Q: The target is phosphoenolpyruvate--glycerone phosphotransferase from Bacilli.

Target sequence: MSDLGIVIVSHSKGIASGIGDLLAEVAKDVAITSVGGHEDGGIGTSFDQVQMVVDQNPKSHLLAFFDLGSARMNLEMVADFTDKELSIMQVPIVEGAYTAAALIQAGVDKEAILQQLSELEIKK

Starting minibinder: MSETERQLEELDDHARSFKRQARQIMRRNPALREKVEDIMEAFMRSAAELRARLLAELEAEQQ

Structure prediction before any mutation:
């Protein structure tokens, strides 16, 4: 049984929840947690929000997708403290998360998923 | 290049990337159009706010 889960971190609450809804349509059995936007209504994320959605995801190996550098920074910080294996994916957030969710749902193994995602890699 | 200029370039690149991603997903699965359009609306709103903030920061740096 796959230990893979998906974490979505966006600067926007609407983007994070929208991607989560999109993924649920194609990957009903995949563990997906998402966060975006500060609790006070602004844009961005906090370390605590990212830590929460990493901890709340029931899987031990997480593929994390982000849209901007500040979300990446928080993910990198959380990766230093979590007991989980957190793979921070440098890929387009919507296309990458959609592809990963579909592959996990289909039972594709981690190494093959990572190989396919590498083809979407952002070079900048 | 300043950090603010790099962040503006990153945002512009993401805006182009989001549009391309949305088109590809909707082409492959037209049933997802509404959900993808909701994501794009949320993106355009937050990107406009971020861009305005970054441009103001860049202007202040020119002092």
């Amino acid at each position: 049984m796959s230990d893979l889960g998906i974490v979505i971190v966006s600067h926007s609450k609407g983007i994070a929840s929208g991607i989560g809804d999109l993924l649920a349509e194609v990957a009903k059995d995949v563990a997906i947690t998402s966060v975006g936007g500060h609790e006070d209504g602004g844009i961005g994320t906090s370390f605590d929000q990212v830590q929460m959605v990493v901890d709340q995801n029931p899987k031990s190996h997480l593929l994390a997708f982000f849209d901007l550098g500040s979300a990446r920074m928080n993910l990198e910080m959380v990766a230093d403290f979590t007991d989980k294996e957190l793979s921070i994916m440098q890929v387009p957030i919507v296309e990458g998360a959609y592809t990963a969710a579909a592959l996990i749902q289909a039972g594709v193994d981690k190494e093959a998923i990572l190989q396919q995602l590498s083809e979407l890699e952002i070079k900048k | 290049m300043s950090e603010t200029e790099r962040q503006l370039e990153e945002l512009d690149d993401h805006a182009r990337s989001f549009k391309r991603q949305a088109r590809q997903i909707m082409r492959r699965n037209p049933a997802l159009r509404e959900k993808v359009e909701d994501i794009m609306e949320a993106f355009m709103r937050s990107a406009a706010e971020l861009r305005a903030r970054l441009l103001a920061e860049l202007e202040a740096e020119q002092q």

A: All structures and binding changes here are computed predictions, not measurements.

Q: Does a binder mutant with Q21→M and K35→N retain less affinity than the starting design?

A: Yes, it is predicted to retain far less. Binder Q21, on helix 1, hydrogen bonds to the backbone of target V94 and E95, while K35, on helix 2, forms a salt bridge with target E25. Methionine cannot replace those hydrogen bonds, and asparagine has no charge. Either loss could matter, but the mutant cannot be placed reliably. The starting design remains the current lead.

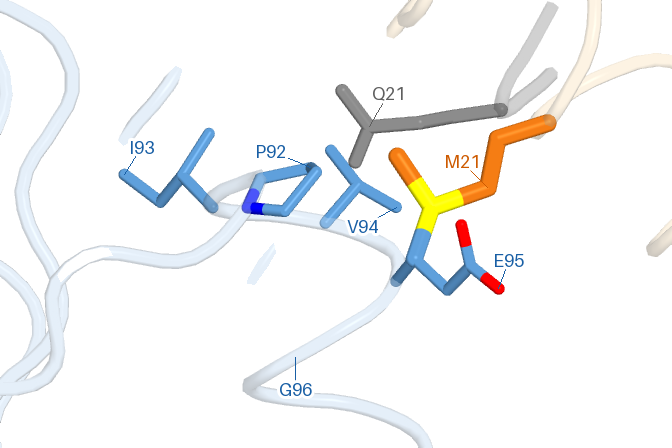
Binder Q21→M near target P92, V94 and E95, with the old side chain gray, the new one orange and target residues blue. In every panel, a dashed line is a polar contact in that particular model; only those that persist from model to model count as bonds in the text.

Q: How do I39→V and A47→V alter the interaction?

A: The predicted interaction is diminished. On binder helix 2, I39 rests against target G18, I19 and L22, whereas A47 has no consistent partner. The shorter valine may underfill that patch, but the binding arrangement is uncertain and neither replacement can be singled out.

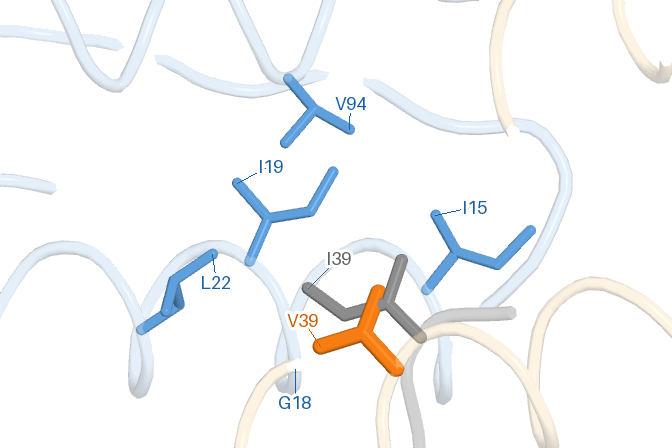
Binder I39→V near target G18, I19 and L22.

Q: If we make I39→R, do we lose affinity?

A: Yes, predicted affinity falls, and no dependable arrangement emerges. Arginine probably suits this site poorly because it brings a long, charged side chain to target I19 and L22, which isoleucine covers with hydrocarbon.

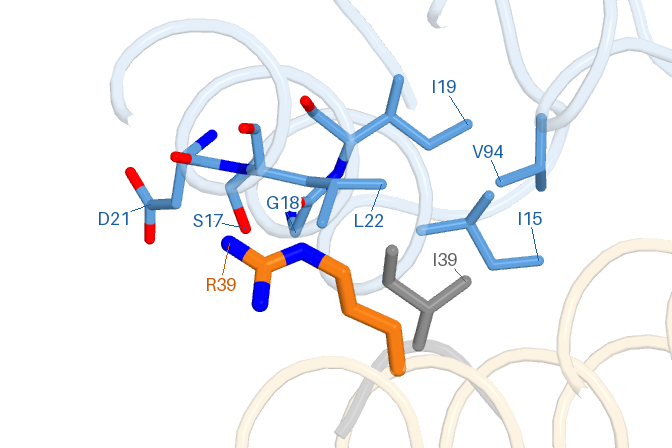
Binder I39→R, laid onto the earlier pose, near target G18, I19, D21 and L22.

Q: Would H14→F be preferred over the current lead?

A: Yes, it is predicted to bind better and becomes the current lead. On binder helix 1, histidine touches target D67 and L68 and hydrogen bonds to the D67 backbone. Phenylalanine gives up that bond, keeps both neighbors and reaches target I93. The extra nonpolar contact seems to outweigh the losses, which include binder F18's contacts with target I15 and I93.

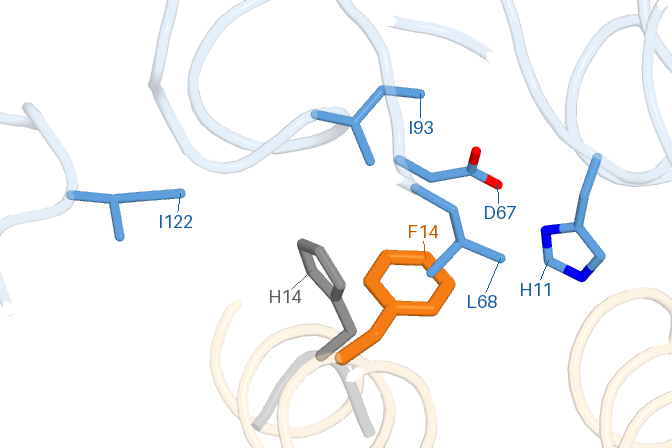
Binder H14→F near target D67, L68 and I93.

Q: Is N29→L a better binder, a worse one, or equivalent?

A: A far worse one, by prediction. Binder N29, in the loop between the helices, only grazes target V26 and Y98. Leucine settles against Y98, but binder I25 loses its contact there. Leucine may displace a useful neighbor, or the loop may need asparagine's ability to adopt unusual backbone angles.

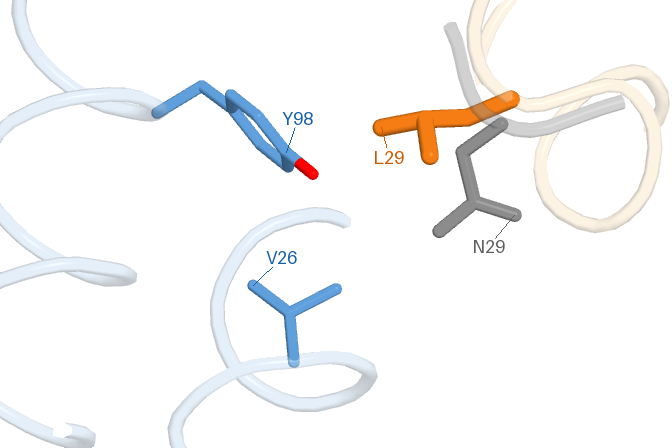
Binder N29→L near target V26 and Y98.

Q: Does the mutant with I25→Y and I39→Y hold less affinity than the current lead?

A: Yes, much less in the prediction, and the binder sits differently. Its helix 1 position 25 loses target V94 and Y98, while position 39 leaves target G18, I19 and L22 to touch V26 and hydrogen bond to Y98. Two bulky rings may not fit where the isoleucines do, though their separate effects are unknown.

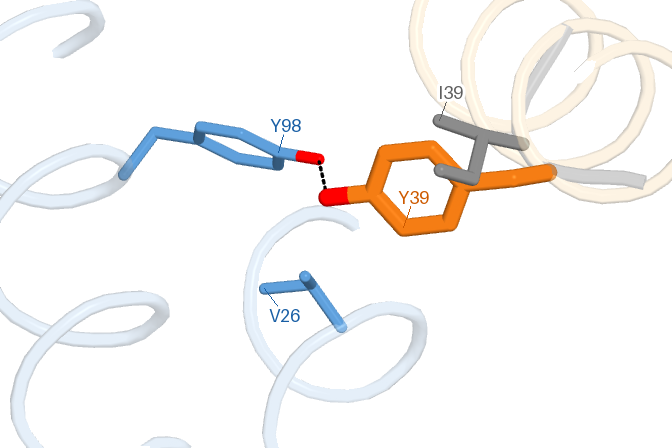
Binder I39→Y near target V26 and Y98, with the old binder laid onto the new pose.

Q: What does E10→V do to the interaction?

A: It greatly weakens the modelled interaction. Binder E10, on helix 1, lies against target L68 and hydrogen bonds to the backbone of G69. Valine keeps neither contact, presumably because it is too short and its side chain cannot accept a hydrogen bond.

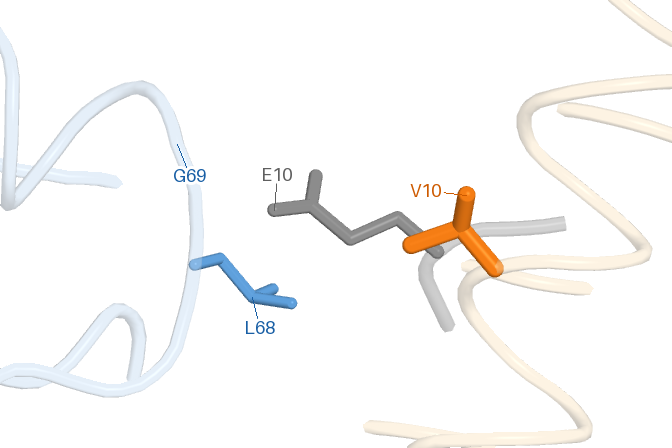
Binder E10→V near target L68 and G69.

Q: Do we lose affinity with Q24→Y?

A: No, predicted affinity is about the same, and the current lead stays. Binder Q24, on helix 1, just brushes target E95. Tyrosine makes fuller contact, but covering a charged side chain with a ring apparently adds little.

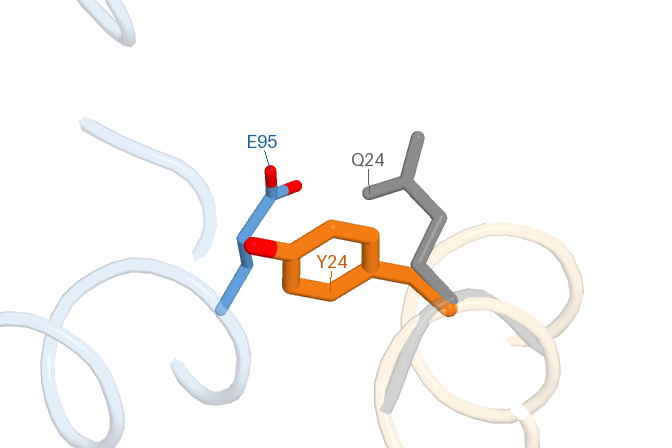
Binder Q24→Y beside target E95.

Q: Would S46→T with L50→A be preferred for engaging the target?

A: No, the current lead is expected to bind far better. On binder helix 2, S46 hydrogen bonds to target H11 and L50 leans on target I43. Threonine's extra methyl could crowd the first site, and alanine could fall short of the second. With two replacements and no trustworthy placement, the cause stays open.

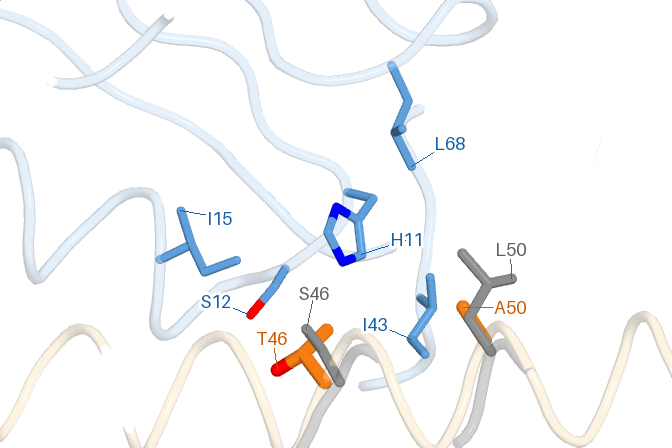
Binder S46→T and L50→A, laid onto the earlier pose, near target H11, S12 and I43.

Q: How does E49→G rate: better, worse or equivalent?

A: Worse in predicted binding. Binder E49, on helix 2, rests on target I43, which glycine scarcely reaches. Even a charged side chain offers carbons for packing, and glycine may also loosen the helix.

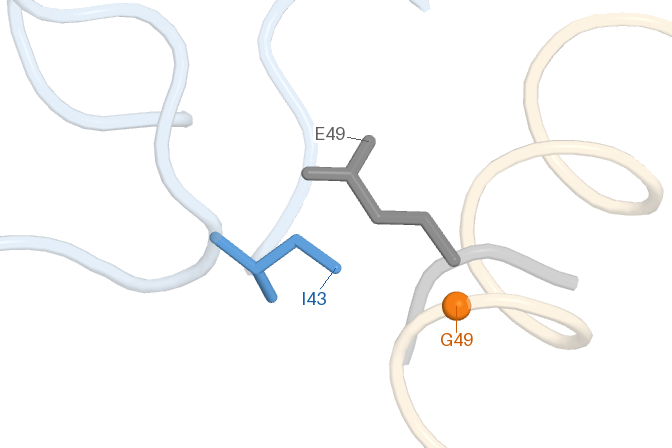
Binder E49→G beside target I43.

Q: Does combining Q24→R and L32→F leave less affinity than the current lead has?

A: Yes, it leaves less predicted affinity. Binder R24 gains a salt bridge with target E95. On helix 2, F32 keeps leucine's contacts with target L22, E25 and Y98 and adds V26, while binder N29 gains a hydrogen bond to Y98. These gains do not explain the decline. One possible cause is that binder I25 loses target Y98, as it does with N29→L.

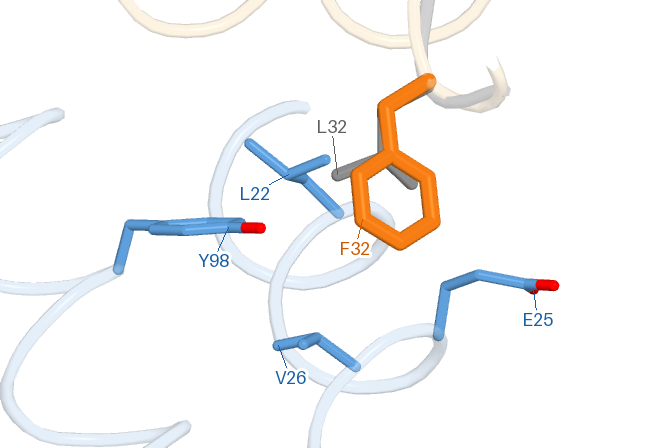
Binder L32→F near target L22, E25, V26 and Y98.

Q: How does S46→N change the interaction?

A: The computed interaction is sharply diminished. Asparagine trades serine's hydrogen bond with target H11 for one with S12, which it also presses against, and binder A42 loses target G14 and I15. The larger side chain may prop this stretch of helix 2 away from the target.

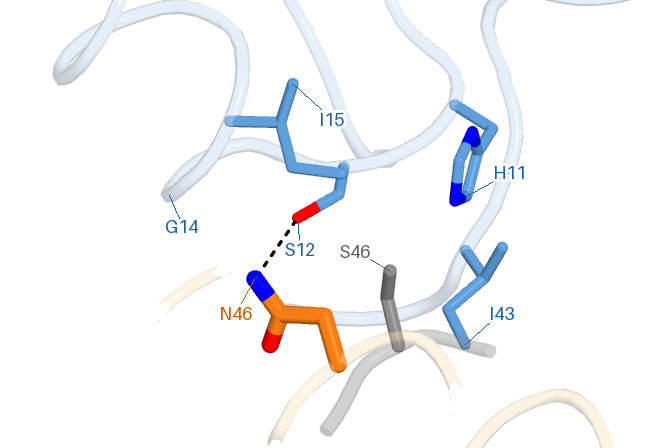
Binder S46→N near target H11, S12, G14 and I15.

Q: If we make K35→L and I39→L, does affinity drop?

A: No, predicted affinity rises, making this the current lead. Binder L35 still touches target L22 and E25, though the salt bridge and the D21 contact disappear. Binder L39 keeps target G18 and I19 and exchanges L22 for I15 and V94. Elsewhere, binder L50 gains target H11 and binder A42 loses target I15. Leucines plausibly suit this largely nonpolar surface, but neither can be credited alone.

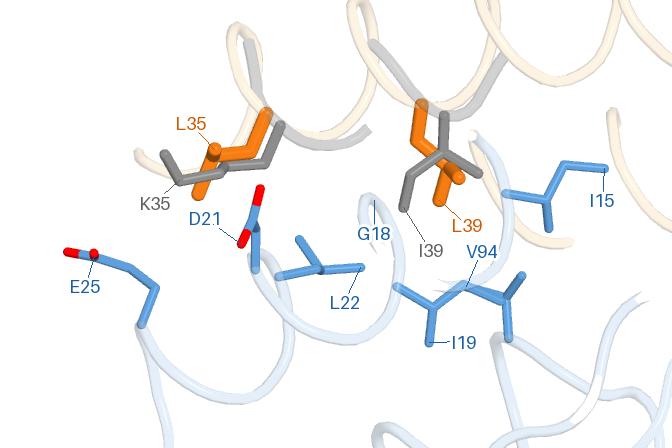
Binder K35→L and I39→L near target I15, I19, L22, E25 and V94.

Q: Would F18→A be favored over this new lead?

A: No, the current lead binds better in the prediction. Binder F18, on helix 1, touches target V94, while alanine has no lasting contact. Binder F14 shifts from target I93 to I15, binder A42 and F43 pick up target I15 and V94 respectively, and binder L50 loses target H11. The reshuffling apparently cannot make up for the missing ring.

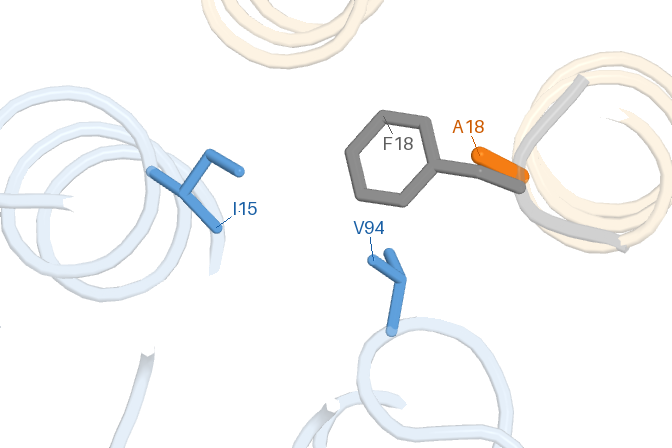
Binder F18→A near target I15 and V94.

Q: Is S46→A better, worse or equivalent?

A: Roughly equivalent in predicted binding, so the current lead keeps its serine. Alanine gives up the hydrogen bond to target H11 and touches target I15 instead. Alongside the asparagine and threonine mutants, this suggests that small size matters more here than hydrogen bonding.

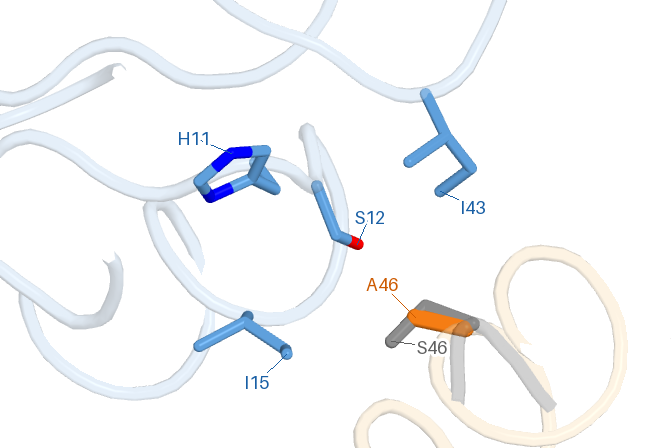
Binder S46→A near target H11, S12 and I15.

Q: Does pairing F43→L with S46→A retain less affinity than the current lead?

A: No, it is predicted to hold more, and both replacements are kept. On binder helix 2, L43 touches target I15 as phenylalanine does, and A46 again swaps target H11 for I15. Binder F18 regains target I15 and I93, and binder A42 regains I15, although binder E10 loses its bond to target G69 and binder L50 loses target H11. Since S46→A alone changes little, F43→L probably drives the gain, by itself or with alanine's help, perhaps by letting its neighbors settle closer.

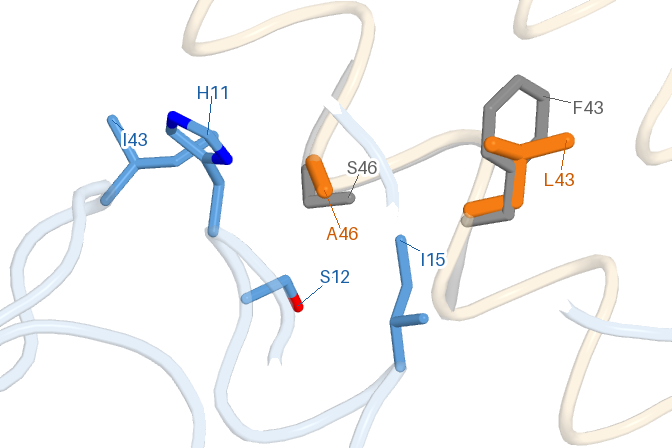
Binder F43→L and S46→A near target H11, S12, I15 and I43.

Q: Which design is best overall?

A: That last mutant, which is predicted to bind far better than the start and has a confidently modelled interface. It carries H14→F, K35→L, I39→L, F43→L and S46→A.

Final sequence: MSETERQLEELDDFARSFKRQARQIMRRNPALRELVEDLMEALMRAAAELRARLLAELEAEQQ

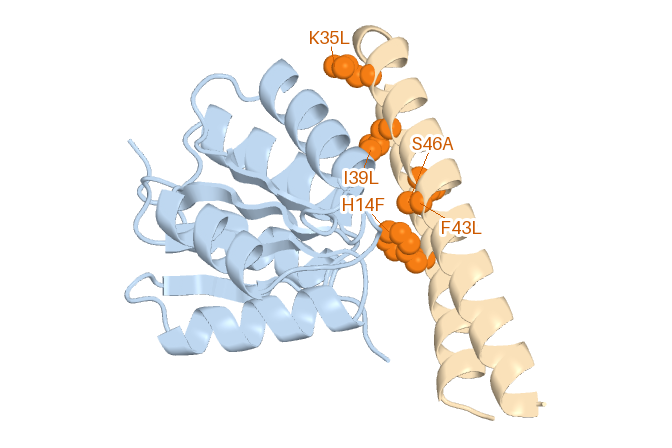
The final complex, with the target pale blue, the binder pale orange and side chains that differ from the start as orange spheres.

Q: What does this target want from a binder?

A: The predictions favor a closely fitted, mostly nonpolar face across two helices. On binder helix 1, aromatic F14 covers target D67, L68 and I93, aromatic F18 covers target I15, I93 and V94, and aliphatic I25 meets target Y98. Two polar binder residues also appear worth keeping: Q21, which bonds to the target backbone at V94 and E95, and E10, which reaches target L68.

On binder helix 2, they favor leucines at 32, 35, 39 and 43 along the target helix running from I15 to V26. Binder positions 42 and 46 suit small side chains, while 49 and 50 appear to need enough length to reach target I43.

They disfavor arginine at binder position 39, asparagine at 46, leucine at loop position 29, paired tyrosines at 25 and 39, and trimming the side chains at 10, 18 or 49. An added contact or hydrogen bond does not ensure better predicted binding, especially when a neighboring residue loses its own hold on the target.